The target is a polyketide cyclase from Mycobacterium: MPTFTVTKRLAAPPDAVWAVLADFGNVDWIPGPSDVRVEGAGPGMRRFIAASTEKPVIETLIWIKPDERALSYEIANNPMPVSRFVAVNTVTDSADAPGESTVVWDIDYEPIGDDAAARDAMESVYGLMAGWVQDFARARSPK

The starting minibinder: STVEEDVDFNLKGAGVSEDDRKKIVDYLKTLDVMELKASELLSKLMAHNKSMGKFSTKEIEAYAANILLTVIYHR

Backbone model:
């Protein structure tokens, strides 16, 4: 089963970054107008992104471990070229940069078509996401 | 619907002006979007925005992510 890991250094404290990611029903960190619908709370909850469209992206929270700053989610109707996508997302201190975070997405996926193209898409999209999470976390935790 | 139509629709929903949507769509038409890697398309969109000087970094990153995913979906 193919796996892919995205690791990003964020210039924001771990608790601030975790607060953004752990609030699974809140996607205000994504720039632009929000079009999201949320069902449920805690494990099994779903967020429907682009909720007003014919094919919303459906993200389901599988588990969440606040003490470890870790969560797992899966994506259905994934716009990326993958038929299966399950991520484990962790936030840790950056040991060599106090006040910064290391954020990891460990992705278990199945490519549709070319694997290198799927990996390139995941890296590009998650690179943008990391920056948005950083900016949102920094704005909610002034220096 | 076509890539260009979907991009225009999504940018309109995000509040992008008609003039700016046209510039973005016209630029996409000059690219071989169905053959470019995701990273290459992203890089070109960021460079094009720097040339235009119209959108903040945050704004263009949001638009670029949407455009990128729309192109990938159509492949």
């Amino acid at each position: 089963m193919p796996t892919f890991t995205v690791t990003k250094r964020l210039a924001a404290p771990p608790d601030a970054v975790w607060a953004v990611l752990a609030d699974f029903g809140n996607v205000d960190w994504i720039p632009g107008p929000s079009d999201v619908r949320v069902e449920g709370a805690g494990p099994g909850m779903r967020r429907f992104i682009a909720a007003s469209t014919e094919k919303p992206v459906i993200e389901t929270l599988i588990w969440i471990k606040p003490d470890e700053r870790a969560l797992s989610y899966e994506i259905a109707n994934n716009p990326m070229p993958v038929s299966r996508f399950v991520a484990v997302n962790t936030v840790t201190d950056s040991a060599d940069a106090p006040g910064e975070s290391t954020v990891v997405w460990d992705i278990d996926y199945e490519p549709i078509g070319d694997d290198a193209a799927a990996r390139d898409a995941m890296e590009s999209v998650y690179g943008l996401m990391a920056g948005w999470v950083q900016d949102f976390a920094r704005a909610r935790s002034p220096k | 619907s076509t890539v260009e139509e979907d991009v225009d629709f999504n940018l309109k929903g995000a509040g992008v002006s008609e003039d700016d949507r046209k510039k973005i769509v016209d630029y996409l038409k000059t690219l071989d979007v169905m053959e470019l890697k995701a990273s290459e398309l992203l890089s070109k969109l960021m460079a094009h925005n720097k040339s235009m000087g119209k959108f903040s970094t945050k704004e263009i990153e949001a638009y670029a992510a949407n455009i990128l995913l729309t192109v990938i979906y159509h492949r």

All structures and binding effects here are model predictions, so experiments might show something different.

The first design made the mutation E61V in helix 4 of the binder, where Glu61 lay against the target's Leu128 and Trp132. With E61V introduced, predicted affinity fell. The variant could not be placed on the target with confidence, perhaps because a short, branched valine cannot cover the same surface. The starting sequence remained the parent.

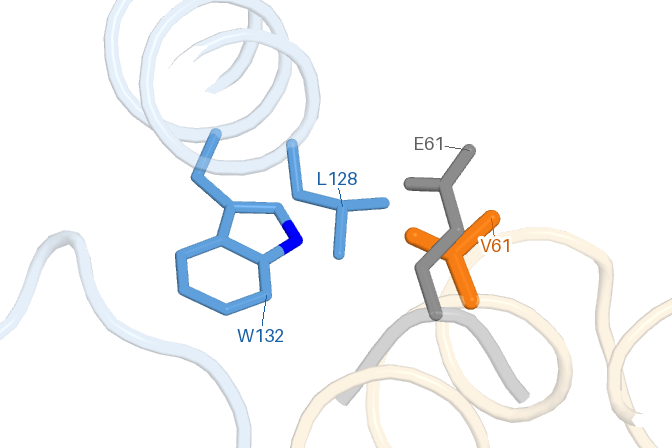
E61V beside target Leu128 and Trp132, with the old side chain gray, the new one orange and target residues blue. Here and below, any dashes link polar atoms that lie close in one sampled model; only those that persist from model to model count as bonds in the text.

Y73R replaced a helix 4 tyrosine that rested on the target's Lys55. Modelling suggested better binding, and this design became the parent. Arg73 hydrogen-bonded to the backbone of target Asn77 and leaned on Pro79. A long, flexible hydrogen-bond donor probably suits the exposed carbonyls of this loop.

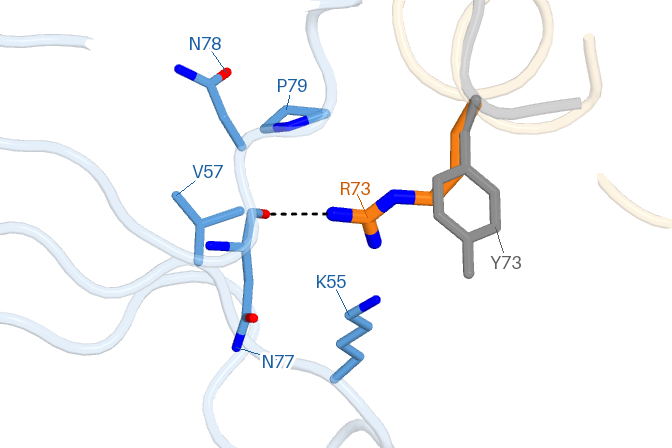
Y73R with target Lys55, Asn77 and Pro79.

The next design combined K37M, E61L and I72V. In the parent, loop residue Lys37 grazed target Asp120, Glu61 contacted target Leu128 and hydrogen-bonded to Trp132, and Ile72 met target Met80 and Pro81. With all three, the binder was predicted to bind less avidly, and they were dropped. Met37 reached target Ala117 and Asp120, and Val72 kept both partners, but Leu61 retained only Leu128. The lost hydrogen bond may have mattered, though no mutation was isolated.

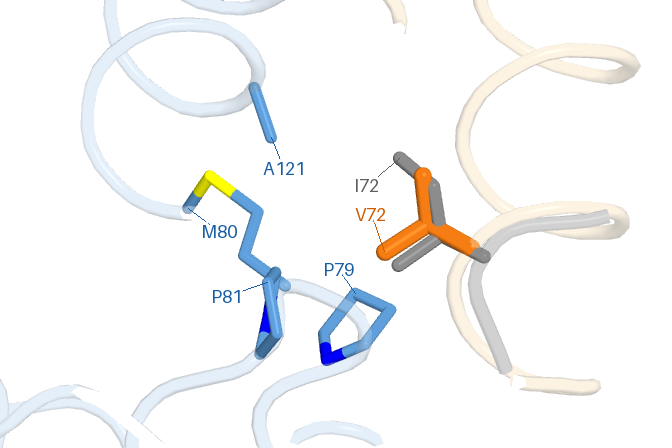
I72V with target Pro79, Met80, Pro81 and Ala121.

S39E altered helix 3, where Ser39 hydrogen-bonded to target Asp120 through both backbone and side chain. The mutation impaired predicted binding and was not kept. Glu39 only skimmed target Asp120 and Ser124, and binder Arg73 left target Pro79, although Glu61 gained packing against target Trp132. A carboxylate probably repels Asp120 and cannot replace serine's hydroxyl as a donor.

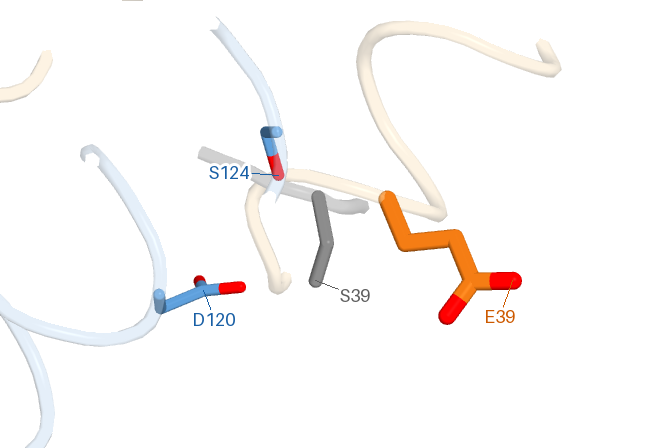
S39E beside target Asp120 and Ser124.

E61F put an aromatic ring in place of the glutamate that touched target Leu128 and hydrogen-bonded to Trp132. With it in place, the binder was expected to bind far worse, so the parent stood. No reliable binding arrangement emerged. Phenylalanine cannot accept the indole's hydrogen bond as glutamate does, and its bulk may also crowd the site.

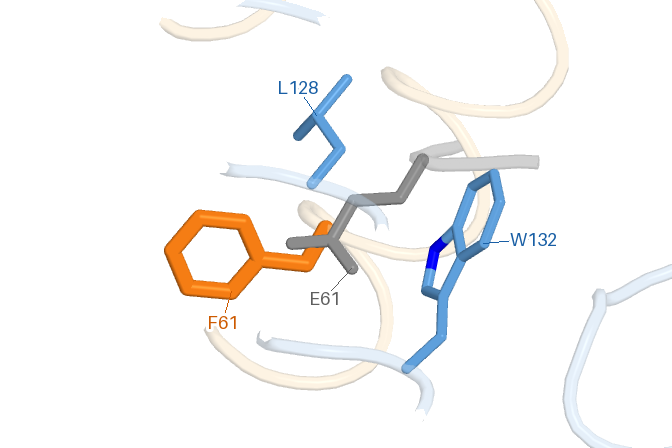
E61F beside target Leu128 and Trp132.

A38L enlarged a helix 3 alanine that sat against target Asp120 and Ala121 and made a backbone hydrogen bond to Asp120. Computed binding was worse than the parent's, and alanine stayed. Leu38 kept the hydrogen bond and the Ala121 contact, while binder Lys37 took over the packing against Asp120. Arg73 lost its hold on target Asn77 and Pro79, suggesting that the added bulk shifted the binder.

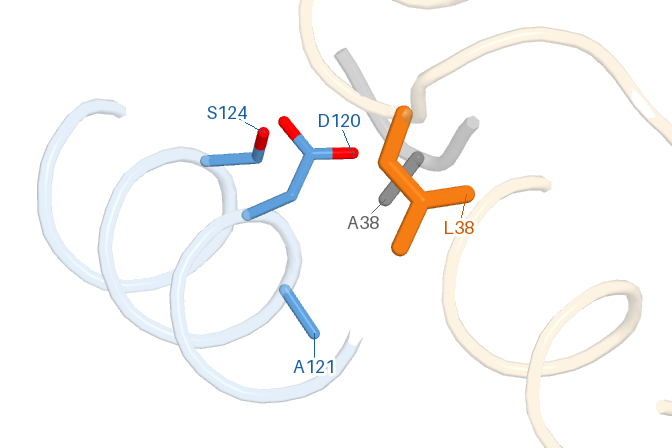
A38L with target Asp120, Ala121 and Ser124.

K58D reversed the charge of a helix 4 lysine in slight contact with target Asp135. With K58D introduced, predicted affinity held roughly steady, and the parent was retained. Asp58 placed a like charge near Asp135 at little apparent cost, possibly because solvent screens the pair.

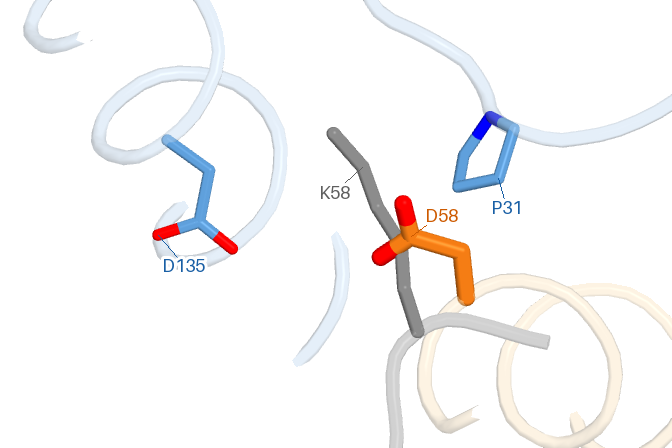
K58D with target Pro31 and Asp135.

A14M lengthened a helix 1 residue that just brushed target Pro33. Modelling suggested far better binding, and the mutation was carried forward. Met14 still only brushed Pro33, while binder Glu61 gained packing against target Trp132. These contacts hardly explain so large a gain; the longer side chain may have helped settle the binder's own helices.

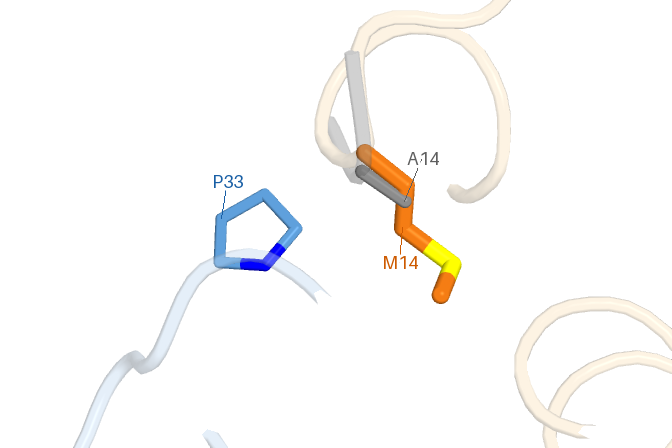
A14M beside target Pro33.

S39A removed the hydroxyl through which Ser39 hydrogen-bonded to target Asp120. With this mutation, the binder was predicted to bind far less avidly, so serine stayed. Ala39 preserved the parent's backbone hydrogen bonds to target Asp120 and Ser124, which points to the side-chain bond as the important loss.

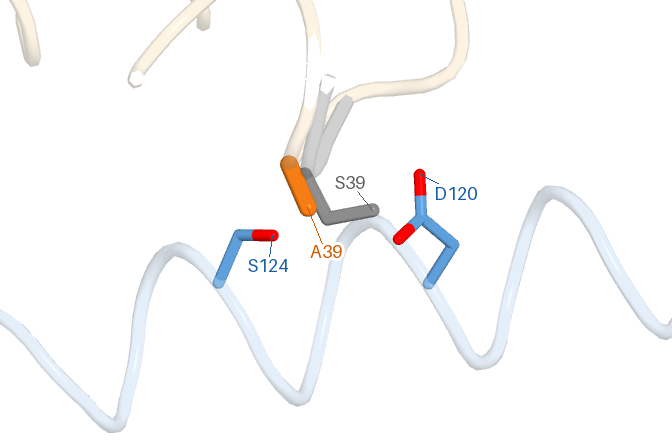
S39A beside target Asp120 and Ser124.

L42R introduced a charge in helix 3, where Leu42 lay against target Leu128. It severely impaired modelled binding and was discarded. The complex had no dependable predicted structure, plausibly because burying arginine against a hydrophobic side chain is costly.

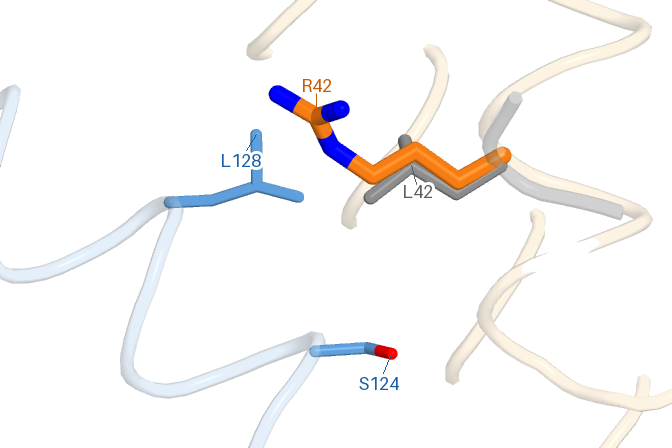
L42R with target Ser124 and Leu128.

R73Y restored the starting tyrosine in place of the arginine that bonded to the backbone of target Asn77 and contacted Pro79. With tyrosine back, the binder was expected to bind far worse, and Arg73 was kept. Tyr73 made only glancing contact with target Lys55 and Pro79, again suggesting that the hydrogen bond to the loop matters.

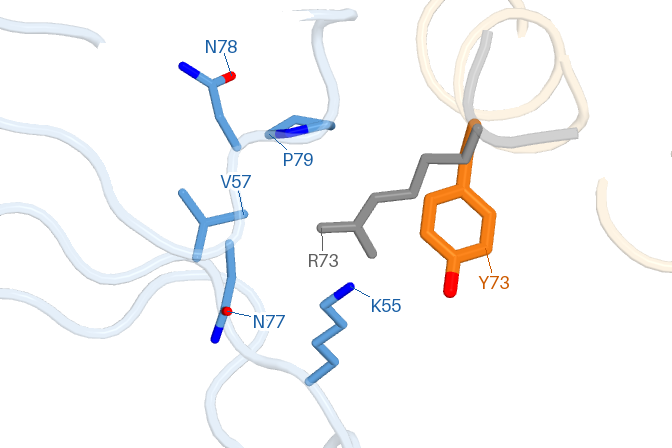
R73Y with target Lys55, Asn77 and Pro79.

Another design joined S39D, L69Y and R73Y. Ser39 had hydrogen-bonded to target Asp120 and Ser124, Leu69 in helix 4 had rested on target Pro79, and Arg73 had engaged target Asn77 and Pro79. Computed binding was far worse than that of the parent, which stayed in place. The variant's position on the target was uncertain. R73Y had been unfavorable alone, and Asp39 probably repels Asp120, so the effect of L69Y could not be separated.

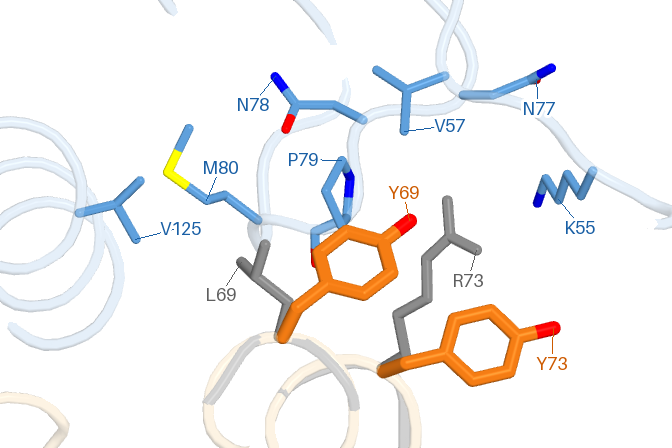
R73Y and L69Y laid onto the parent's pose, with target Lys55, Asn77, Pro79, Met80 and Val125.

I67T changed a helix 4 isoleucine that had no consistent contact with the target. With I67T introduced, predicted affinity rose sharply, and this design became the parent. Thr67 had no consistent contact either, but binder Leu42 gained packing against target Ser124, and Arg73 added a hydrogen bond to the backbone of target Lys55. The effect was presumably indirect, perhaps a small adjustment in how the binder's helices sit together.

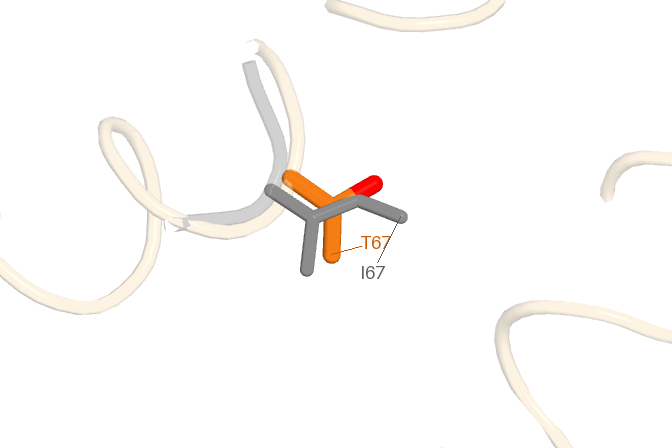
I67T, with no target residue near enough to be drawn.

A38S, A65L and I72L were tried together. Ala38 had sat against target Asp120 and Ala121, Ala65 in helix 4 had scarcely reached target Leu128 and Trp132, and Ile72 had contacted target Met80 and Pro81. Modelling suggested better binding, and all three were carried forward. Ser38 kept alanine's contacts, Leu65 nestled against target Val125, Leu128 and Trp132, and Leu72 lightly touched target Pro79, Met80, Pro81 and Ala121. Binder Met46 and Ala62 also gained contact with Leu128 and Trp132, respectively. Fuller coverage of this hydrophobic patch is a plausible reason, but no single mutation can take the credit.

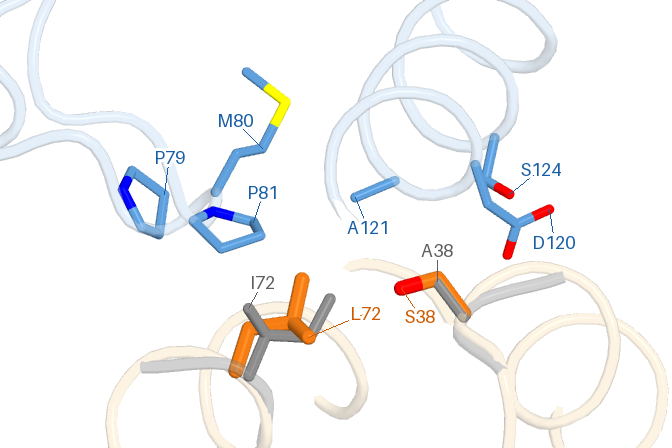
A38S and I72L with target Pro79, Met80, Pro81, Asp120, Ala121 and Ser124.

L42N placed a polar amide where Leu42 met target Ser124 and Leu128. With L42N, the binder was predicted to bind less avidly, and leucine was retained. Asn42 only grazed Leu128, and binder Met46 lost its contact with that residue. As with arginine, a polar side chain seemed poorly suited to this greasy surface.

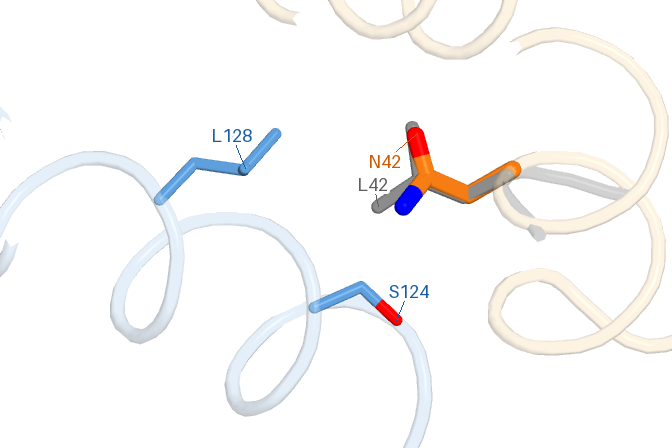
L42N with target Ser124 and Leu128.

A62M extended a helix 4 alanine that touched target Pro31 and Trp132. The mutation hardly moved predicted binding and was not adopted. Met62 kept Pro31 but exchanged Trp132 for target Gly32, so the gain and loss may have cancelled.

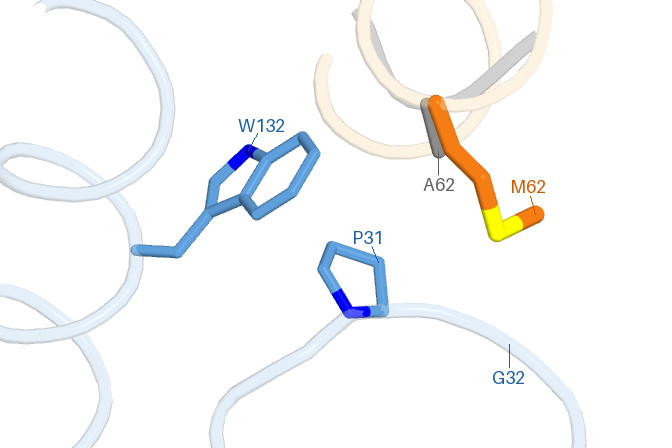
A62M with target Pro31, Gly32 and Trp132.

L72V shortened the leucine that loosely spanned target Pro79, Met80, Pro81 and Ala121. With valine in place, the binder was expected to bind worse, and the parent stood. Val72 settled against Pro81 alone, and binder Arg73 lost its packing against target Lys55. Valine probably lacks the reach to support this end of the interface.

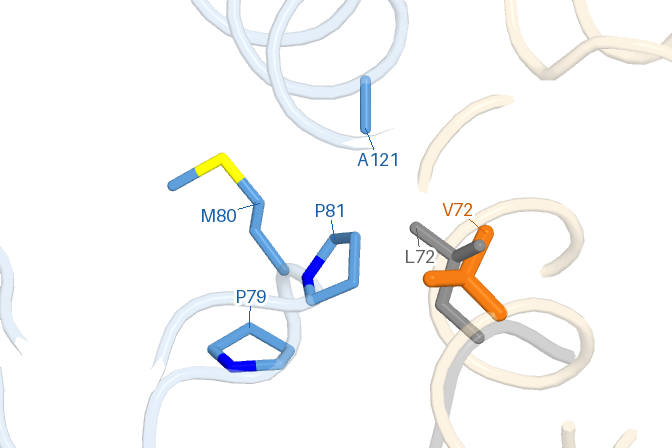
L72V with target Pro79, Met80, Pro81 and Ala121.

M14L replaced the helix 1 methionine that skimmed target Pro31 and Pro33. Computed binding was on par with the parent's, and methionine stayed. Leu14 made only faint contact with Pro33, consistent with hydrophobic bulk mattering more here than any particular target contact.

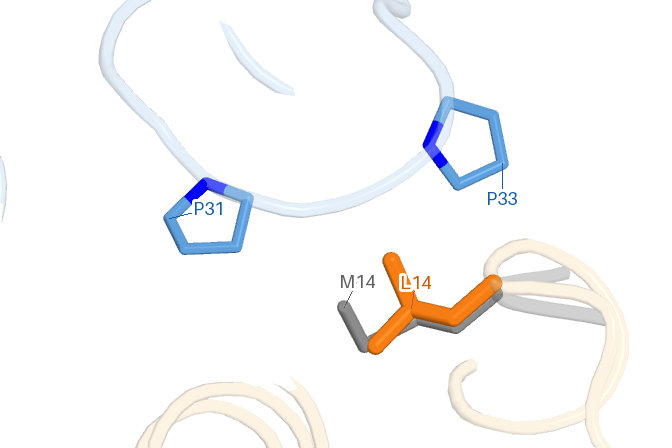
M14L with target Pro31 and Pro33.

The best design carried A14M, A38S, A65L, I67T, I72L and Y73R, had a confidently modelled interface, and was predicted to bind far better than the start: STVEEDVDFNLKGMGVSEDDRKKIVDYLKTLDVMELKSSELLSKLMAHNKSMGKFSTKEIEAYALNTLLTVLRHR

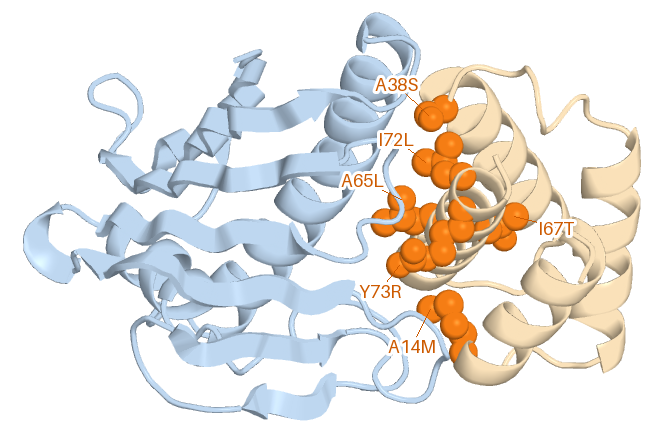
The whole final complex, with the target pale blue, the binder pale orange and side chains that differ from the start as orange spheres.

The predictions favor a binder that covers the target's Val125, Leu128 and Trp132 with nonpolar side chains, here Leu42, Met46, Ala62 and Leu65, and surrounds them with specific hydrogen bonds. Binder position 39 favors serine, whose hydroxyl bonds to target Asp120. Position 61 favors glutamate, which both lies against and bonds to target Trp132. Position 73 favors arginine, which reaches the target backbone at Lys55 and Asn77, while binder Leu69 and Leu72 line the loop around target Pro79. A larger hydrophobic residue at binder position 14 and threonine at 67 are also favored despite little or no direct contact, whereas 58 and 62 tolerated the mutations tried.

In the binder, the predictions argue against hydrophobic replacements for Glu61, polar or charged residues at 42, alanine or an acid at 39, a bulky residue at 38, valine at 72 and tyrosine at 73.